# Tuning a helical minibinder against a Streptomyces protein

The target is a Streptomyces protein of the pyridoxamine 5'-phosphate oxidase family, possibly just one domain of it. Its site lies largely on β-strands, which a 65-residue binder meets with its first and third helices.

Target sequence: MVQNDAFRALDRQECLRLLAKVPVGRVVYTRQALPAVLPVNFVLDTDASVLLCTSAASELARAIDGVVVAFEGDELDPVTRSGWSVVVTGRAAVVTDSAEHERLSRSGPTSWMPMRDEVFVRITSEMVTGRELTGTRTTM

Starting binder: MTREEFLEEMSERMQKVLDSGSAKDAEEFLKILREKAKENGMSEEDVQIVALMFAVQAMMQGFLS

Co-folded model of the target and the binder:
């Protein structure tokens, strides 16, 4: 018998610590009244905002600038059936300050796909929640 | 109440709903969210921040369970 009562709510600090361990997450947003999900490389900035990188040719930056979005990161182990998922929601904004853009170009997120005209988007961490699944027992 | 207090309260309520896994409780949560936001003068953006959080967390819980 498998029991799945090991879900544990994570506090903000735990959530941010876990997010820092993975290089890819997913932006969840509305595109033409339908949900859209896009994997992105990201880092956390010092204020716990989510910084992601995309190209100027991409519709993502234009679609989410000034809009409330979600960002989800996780690490799941299918063998142990354990892991965590963290969600951040908040307003996304394209980084327009040139000094900030240059700083992010040096030390911010890097897309796994080549691109020439980097655009950075900041998602303010207005709300952060997460849940941890501690491995289920395989024998009872 | 402040915006921070509102978001924290909704987070706590949301966690209880996710713990129960009840579709009835999920529907009630979304109703309470809108009612509480109106009562406390929260913006539509504040409602979206919470509602989107709940939608994504609920999907992730369903995927894992």
């Amino acid at each position: 018998m498998v029991q799945n009562d090991a879900f544990r709510a994570l506090d903000r600090q735990e959530c941010l610590r876990l997010l820092a361990k993975v290089p890819v997450g997913r932006v969840v947003y509305t595109r033409q009244a339908l949900p859209a999900v896009l994997p992105v490389n990201f880092v956390l900035d010092t204020d716990a905002s989510v910084l992601l990188c995309t190209s100027a040719a991409s519709e993502l930056a234009r679609a989410i600038d000034g809009v409330v979005v979600a960002f989800e990161g996780d690490e799941l182990d299918p063998v142990t059936r354990s892991g965590w998922s963290v969600v951040v929601t908040g307003r996304a904004a394209v980084v327009t300050d040139s000094a900030e853009h240059e700083r992010l170009s040096r030390s911010g997120p890097t897309s796994w796909m080549p691109m020439r005209d980097e655009v950075f988007v900041r998602i303010t961490s207005e709300m952060v929640t997460g849940r941890e699944l501690t491995g289920t027992r395989t024998t009872m | 109440m402040t915006r921070e207090e509102f978001l924290e309260e909704m987070s706590e309520r949301m966690q209880k709903v996710l713990d129960s896994g009840s579709a009835k409780d999920a529907e009630e949560f979304l109703k309470i969210l809108r009612e509480k936001a109106k009562e406390n003068g929260m913006s539509e953006e504040d409602v979206q921040i919470v509602a989107l959080m709940f939608a994504v967390q609920a999907m992730m819980q369903g995927f894992l369970s």

Every structure and outcome here is computed, not measured. Mutations always belong to the binder, and each variant is compared with the baseline, the best design so far.

## 1. L18Y

Binder L18, in helix 1, rests against target R131. Would the binder be predicted to bind better or worse after L18Y? Far worse. No reliable pose emerges, perhaps because tyrosine is too bulky beside the arginine.

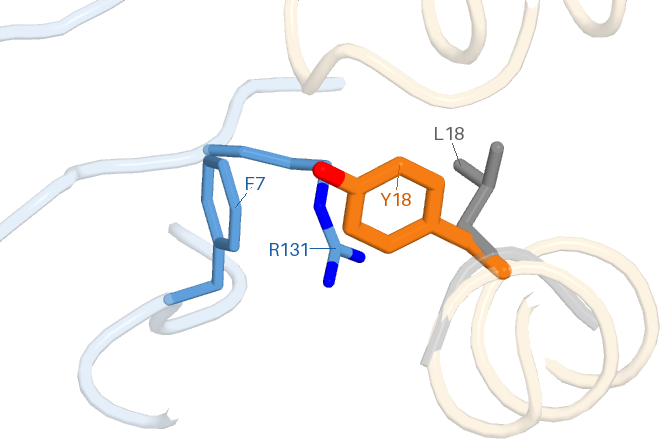
L18Y overlaid on the baseline pose near target F7 and R131, with the old side chain gray, the new one orange and target residues blue. Dashes in these pictures mark polar contacts in a single prediction; the text counts only contacts that most of the models share.

## 2. R3Q

Binder R3 forms a salt bridge with target E126. Is R3Q tolerated without loss of predicted affinity? No, much is lost. The complex cannot be modelled with confidence, suggesting that neutral glutamine cannot replace this charge pair.

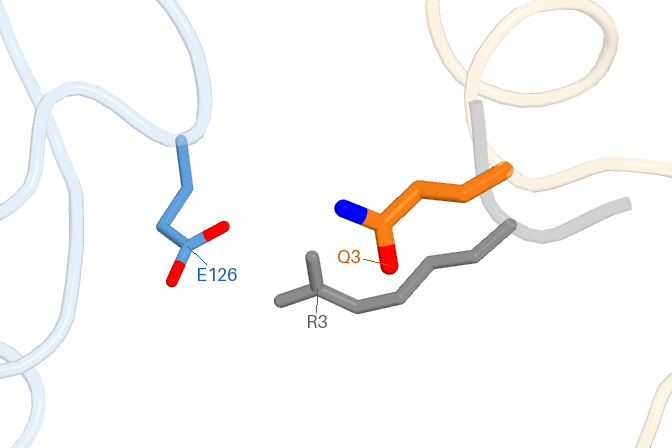
R3Q overlaid on the baseline pose beside target E126.

## 3. M53S

Binder M53, in helix 3, lies across target V87 to T89 and M127 to T129. Does M53S damage predicted binding? It doesn't; binding improves, and this becomes the baseline.

Serine touches target M127 and hydrogen-bonds to T129. Binder Q57 trades a hydrogen bond to target T129's backbone for one to S85's, and reaches G130 and R131. A smaller residue may let the helix settle better against the strands.

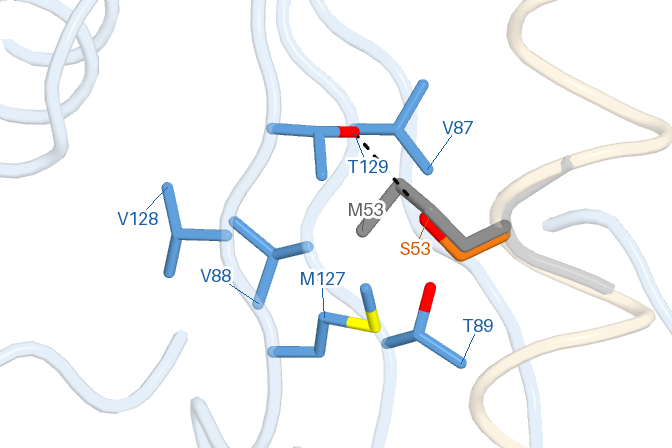
M53S among target V87, T89, M127 and T129.

## 4. L52Y + M60W + Q61K

Binder L52 covers target V68, V69, A70 and T89; binder M60 meets target E72 and S85; binder Q61 touches target F7 and hydrogen-bonds to R131. Is L52Y + M60W + Q61K neutral for predicted binding? No, it is highly detrimental.

Tyrosine shifts toward target Y29 and T30, and tryptophan toward D74 and W84. Lysine loses the bond to target R131, whose positive charge may repel it. Any of the three could be responsible.

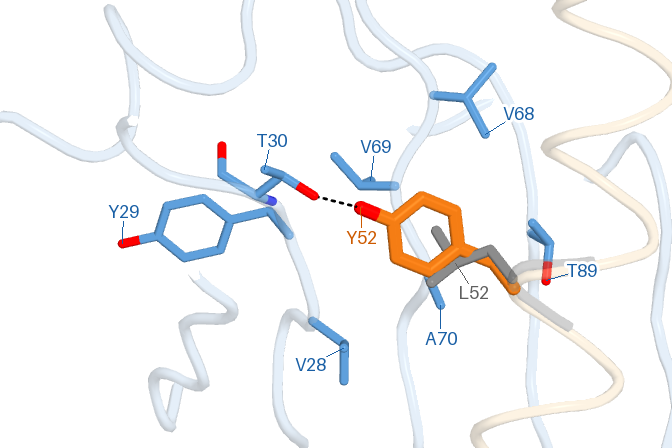
L52Y among target Y29, T30, V68, A70 and T89.

## 5. R3E + S11D + V56Q

Binder R3 pairs with target E126, binder S11 grazes target M127 and T129, and binder V56 sits on target V28, E72 and V87. Which is expected to bind more tightly, R3E + S11D + V56Q or the baseline? The baseline, by far.

The variant finds no dependable pose. Plausibly, glutamate repels target E126 and glutamine suits the valine patch poorly, but the effects cannot be separated.

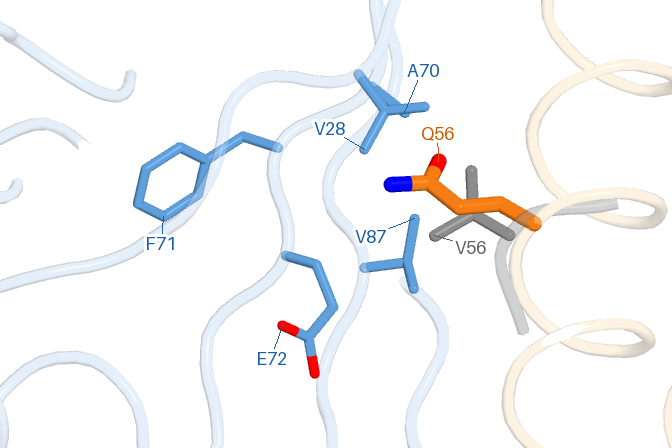
V56Q overlaid on the baseline pose near target V28, E72 and V87.

## 6. E45D + I49L + L52Y

Binder E45 forms a salt bridge with target R91, while binder I49 and L52 share target V68 and T89. Would predicted binding be better or worse after E45D + I49L + L52Y? Much worse.

Aspartate keeps the salt bridge, but leucine leaves target M127, and tyrosine again abandons A70 and T89 to bond with T30. Binder Q57 loses its hydrogen bonds. Even conservative changes, joined to a large ring, may unseat the helix.

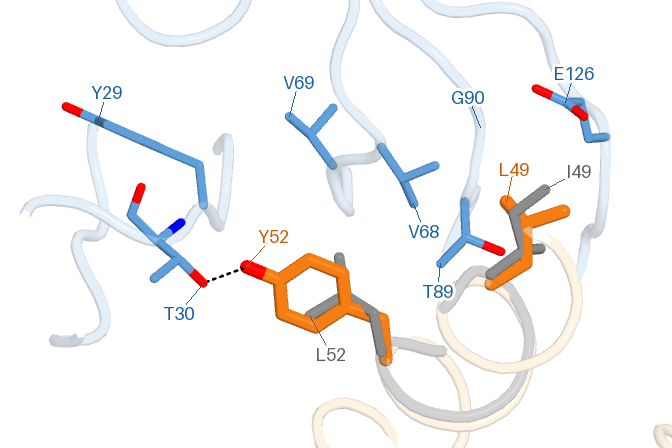
L52Y and I49L near target T30, V68, T89 and E126.

## 7. Q61I

Binder Q61 touches target F7 and hydrogen-bonds to R131. Is Q61I tolerated without loss of predicted affinity? No, affinity drops.

Isoleucine touches both residues but cannot make the hydrogen bond, and binder Q57 lets go of target S85. Nonpolar contact alone seems insufficient here.

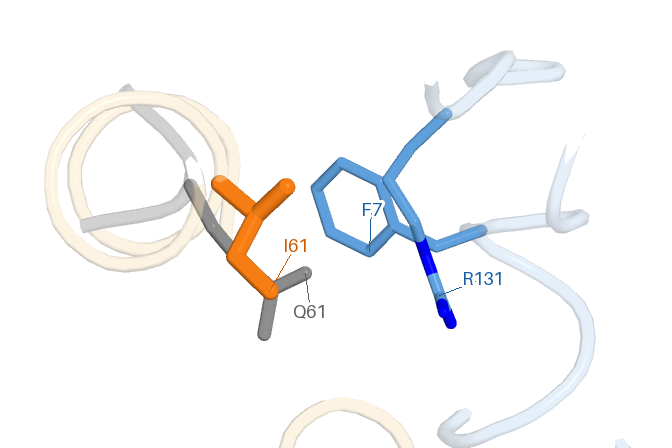
Q61I beside target F7 and R131.

## 8. Q15E + Q61S + L64G

Binder Q15 and Q61 both hydrogen-bond to target R131, and binder L64 rests on target F7 and L76. Does Q15E + Q61S + L64G damage predicted binding? It does; binding suffers.

Glutamate forms a salt bridge with target R131 and serine keeps the hydrogen bond, but glycine only brushes L133. Lost hydrophobic cover may contribute, as may binder Q57's retreat from target S85, G130 and R131.

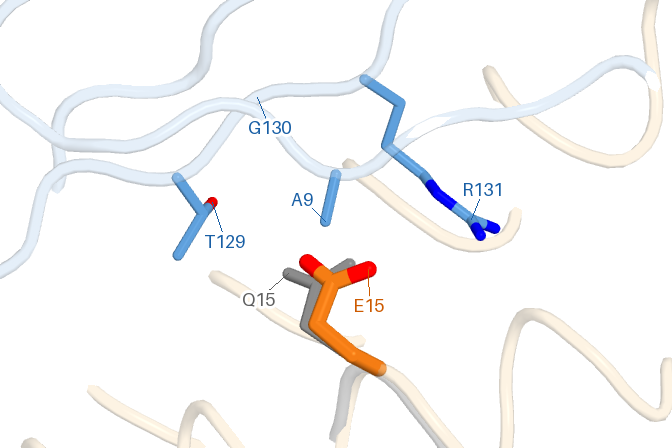
Q15E near target A9 and R131.

## 9. Q15E + A55T + Q61N

Binder Q15 touches target A9 and, like binder Q61, bonds to target R131; binder A55 has no lasting contact. Is Q15E + A55T + Q61N neutral for predicted binding? No, it is detrimental.

Glutamate gains the salt bridge but leaves target A9, and threonine stays clear of the target. Asparagine, perhaps too short, loses the bond to target R131. The new charge pair apparently cannot offset the losses.

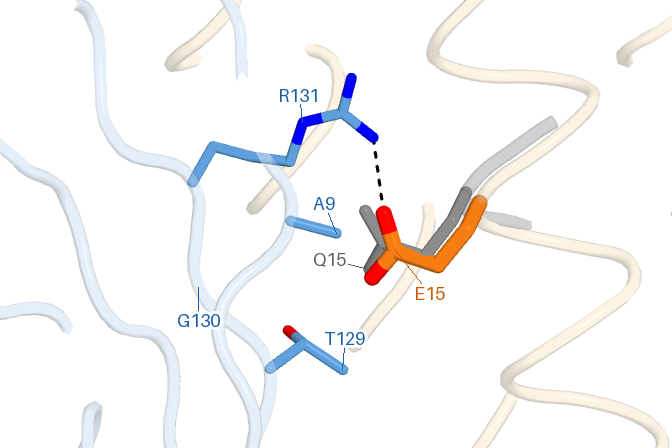
Q15E with target A9, T129, G130 and R131.

## 10. V56M + Q57Y + S65Y

Binder V56 sits on target V28, E72 and V87; binder Q57 hydrogen-bonds to target S85 and T129; terminal S65 skims target F7. Which is expected to bind more tightly, V56M + Q57Y + S65Y or the baseline? The baseline, by a wide margin.

Methionine trades target E72 for A70. Y57 bonds to target G130's backbone instead, and Y65 leans on target F7. Binder Q15 and L18 lose their hold on target R131, suggesting that the added bulk disturbs helix 1 too.

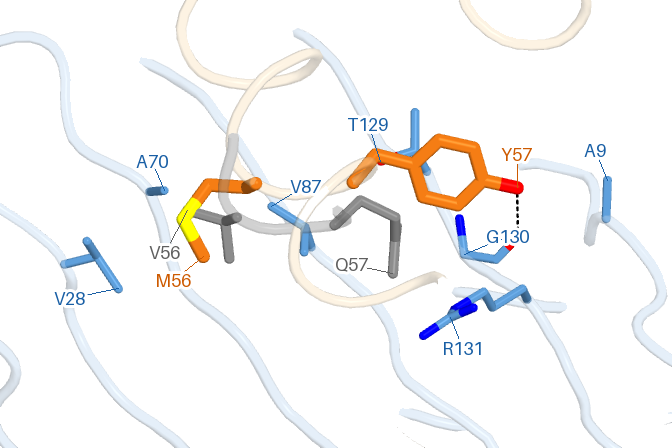
Q57Y and V56M near target V28, V87, T129 and R131.

## 11. S53A + F63A + L64M

Binder S53 hydrogen-bonds to target T129, binder F63 has no steady contact, and binder L64 covers target F7 and L76. Would predicted binding be better or worse after S53A + F63A + L64M? Better, and all three carry forward.

A53 gives up the hydrogen bond but touches target T89 as well as M127. Flexible M64 extends its reach to target G83, W84 and L133. Broader packing and alanine's preference for helices may both help, though no mutation is isolated.

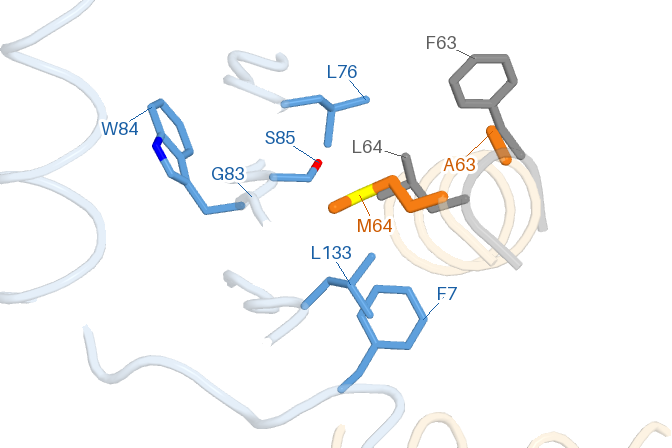
L64M and F63A near target F7, L76, W84 and L133.

## 12. Q15V + L18E + E45R

Binder Q15 and L18 engage target R131, and binder E45 pairs with target R91. Is Q15V + L18E + E45R tolerated without loss of predicted affinity? No, it falls sharply.

No trustworthy pose remains. Arginine would face a like charge at target R91, and valine's side chain cannot hydrogen-bond, so several causes are plausible.

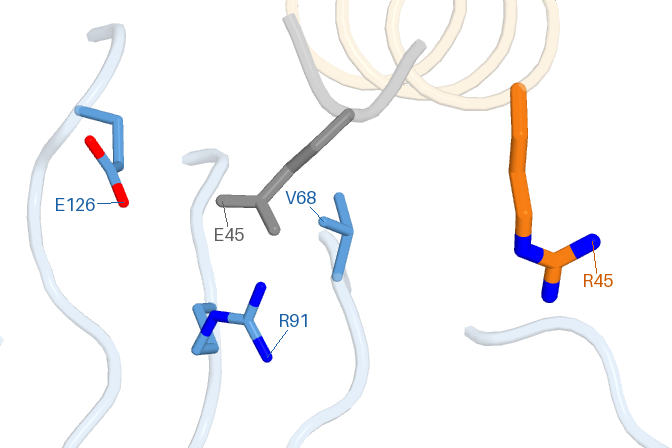
E45R overlaid on the baseline pose near target V68, R91 and E126.

## 13. Q15M + L18V + A53S

Binder Q15 bonds to target R131, against which binder L18 rests; binder A53 touches target T89 and M127. Does Q15M + L18V + A53S damage predicted binding? It does; binding weakens.

Methionine touches target R131 without a hydrogen bond, and valine hardly reaches it. Serine regains the bond to target T129 but loses alanine's packing. A looser grip on the arginine may be part of the cost.

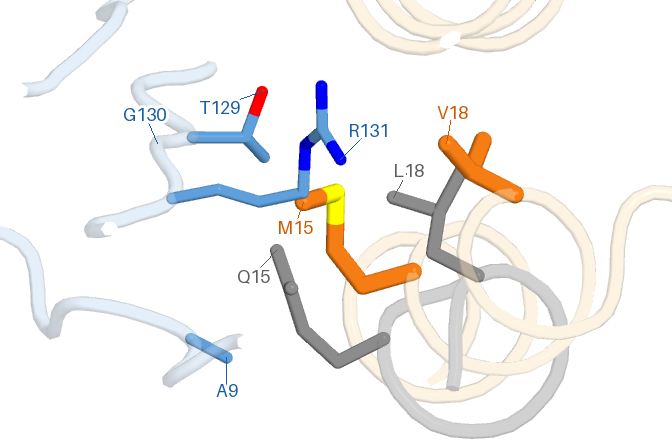
Q15M and L18V near target A9 and R131.

## 14. M14F

Binder M14 lies against target M127. Is M14F neutral for predicted binding? No, it is severely detrimental. The binder cannot be placed with confidence, possibly because a rigid ring does not fit where methionine could bend.

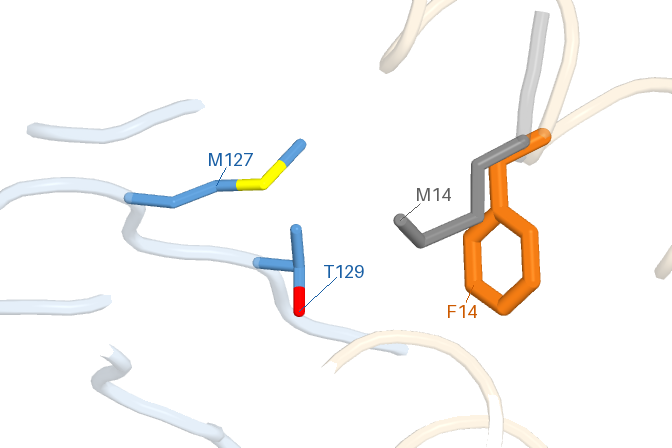
M14F overlaid on the baseline pose near target M127 and T129.

## 15. V56A + Q57L + S65H

Binder V56 covers target V28, E72 and V87; binder Q57 hydrogen-bonds to target S85, T129 and G130; binder S65 grazes target F7. Which is expected to bind more tightly, V56A + Q57L + S65H or the baseline? The baseline, by a long way.

Alanine keeps only target V87, and leucine forfeits glutamine's hydrogen bonds. Histidine's contact with target F7 and binder Q15's new bonds apparently cannot compensate.

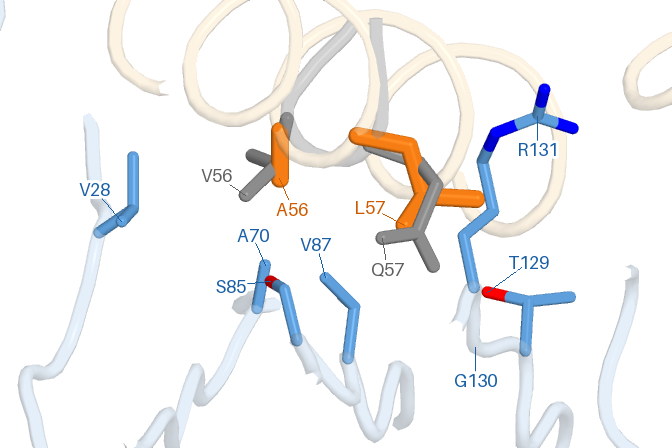
Q57L and V56A near target V28, S85, V87 and T129.

## 16. M14A + Q15H + A51E

Binder M14 touches target M127, binder Q15 meets target A9 and R131, and binder A51 makes no steady contact. Would predicted binding be better or worse after M14A + Q15H + A51E? Better, giving a new baseline.

Histidine keeps target A9, lies against R131 and hydrogen-bonds to it through both side chain and backbone. A14 and E51 stay clear of the target. The fuller grip could explain the gain, but so could the room freed at binder position 14.

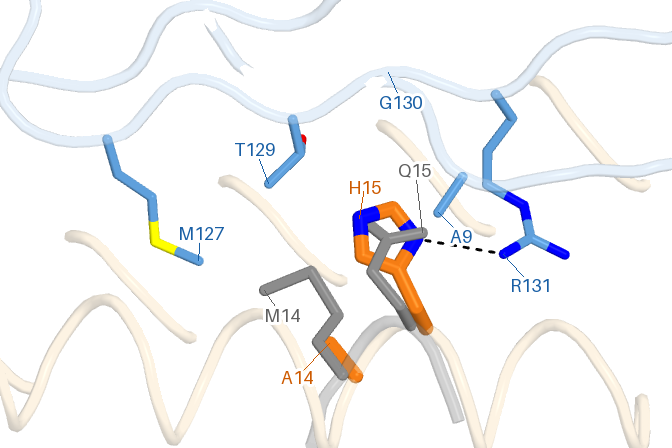
Q15H and M14A near target A9, M127 and R131.

## 17. H15E + V56I + Q61N

Binder H15 and Q61 hold target R131, and binder V56 sits on target V28, E72 and V87. Is H15E + V56I + Q61N tolerated without loss of predicted affinity? No, the loss is large.

Glutamate forms a salt bridge with target R131 but no longer packs against it. Isoleucine leaves target E72, and asparagine exchanges F7 and R131 for M1. Binder L18 and Q57 also shed contacts, suggesting a wider loosening.

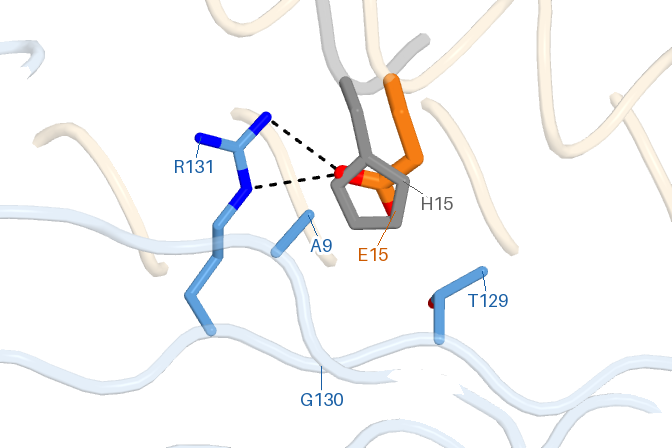
H15E near target A9 and R131.

## 18. L52F

Binder L52 covers target V68, V69, A70 and T89. Does L52F damage predicted binding? It does; binding suffers.

Like tyrosine earlier, phenylalanine turns toward target Y29 and leaves T89; it also loses A70. With no hydroxyl or other mutation involved, the ring itself seems a poor fit.

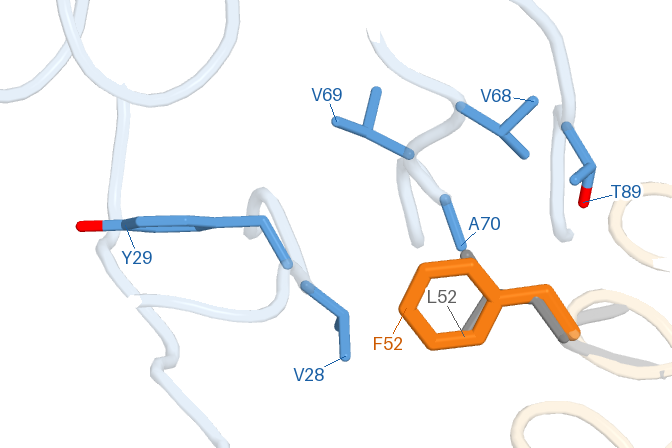
L52F among target V28, Y29, V68, A70 and T89.

## What this target wants

The best design is variant 16, which carries M14A + Q15H + A51E + M53A + F63A + L64M relative to the start. It has a confidently modelled interface and is predicted to bind far better than the starting binder.

Its sequence: MTREEFLEEMSERAHKVLDSGSAKDAEEFLKILREKAKENGMSEEDVQIVELAFAVQAMMQGAMS

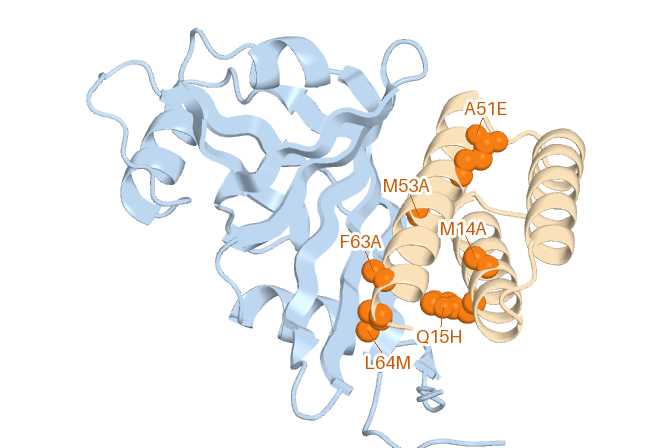
The final complex, with the target pale blue, the binder pale orange and side chains that differ from the start as orange spheres.

Along helix 3, the predictions favor aliphatic side chains, binder I49, L52 and V56, over the patch around target V68, T89 and V87, with a small residue at binder position 53. Binder M60 lies by target E72, and M64 spreads across target F7, L76, W84 and L133.

They also favor surrounding target R131 with binder H15, L18, D19 and Q61, while binder Q57 hydrogen-bonds to target S85 and T129. Salt bridges join binder R3 to target E126 and binder E45 to target R91. Support for H15 and M64 comes only from combined mutations, and D19 is never varied.

The predictions argue against aromatic rings at binder positions 14, 18 and 52, removing the positive charge at 3, and replacing the glutamines at 57 and 61, though 57 changes only alongside other positions.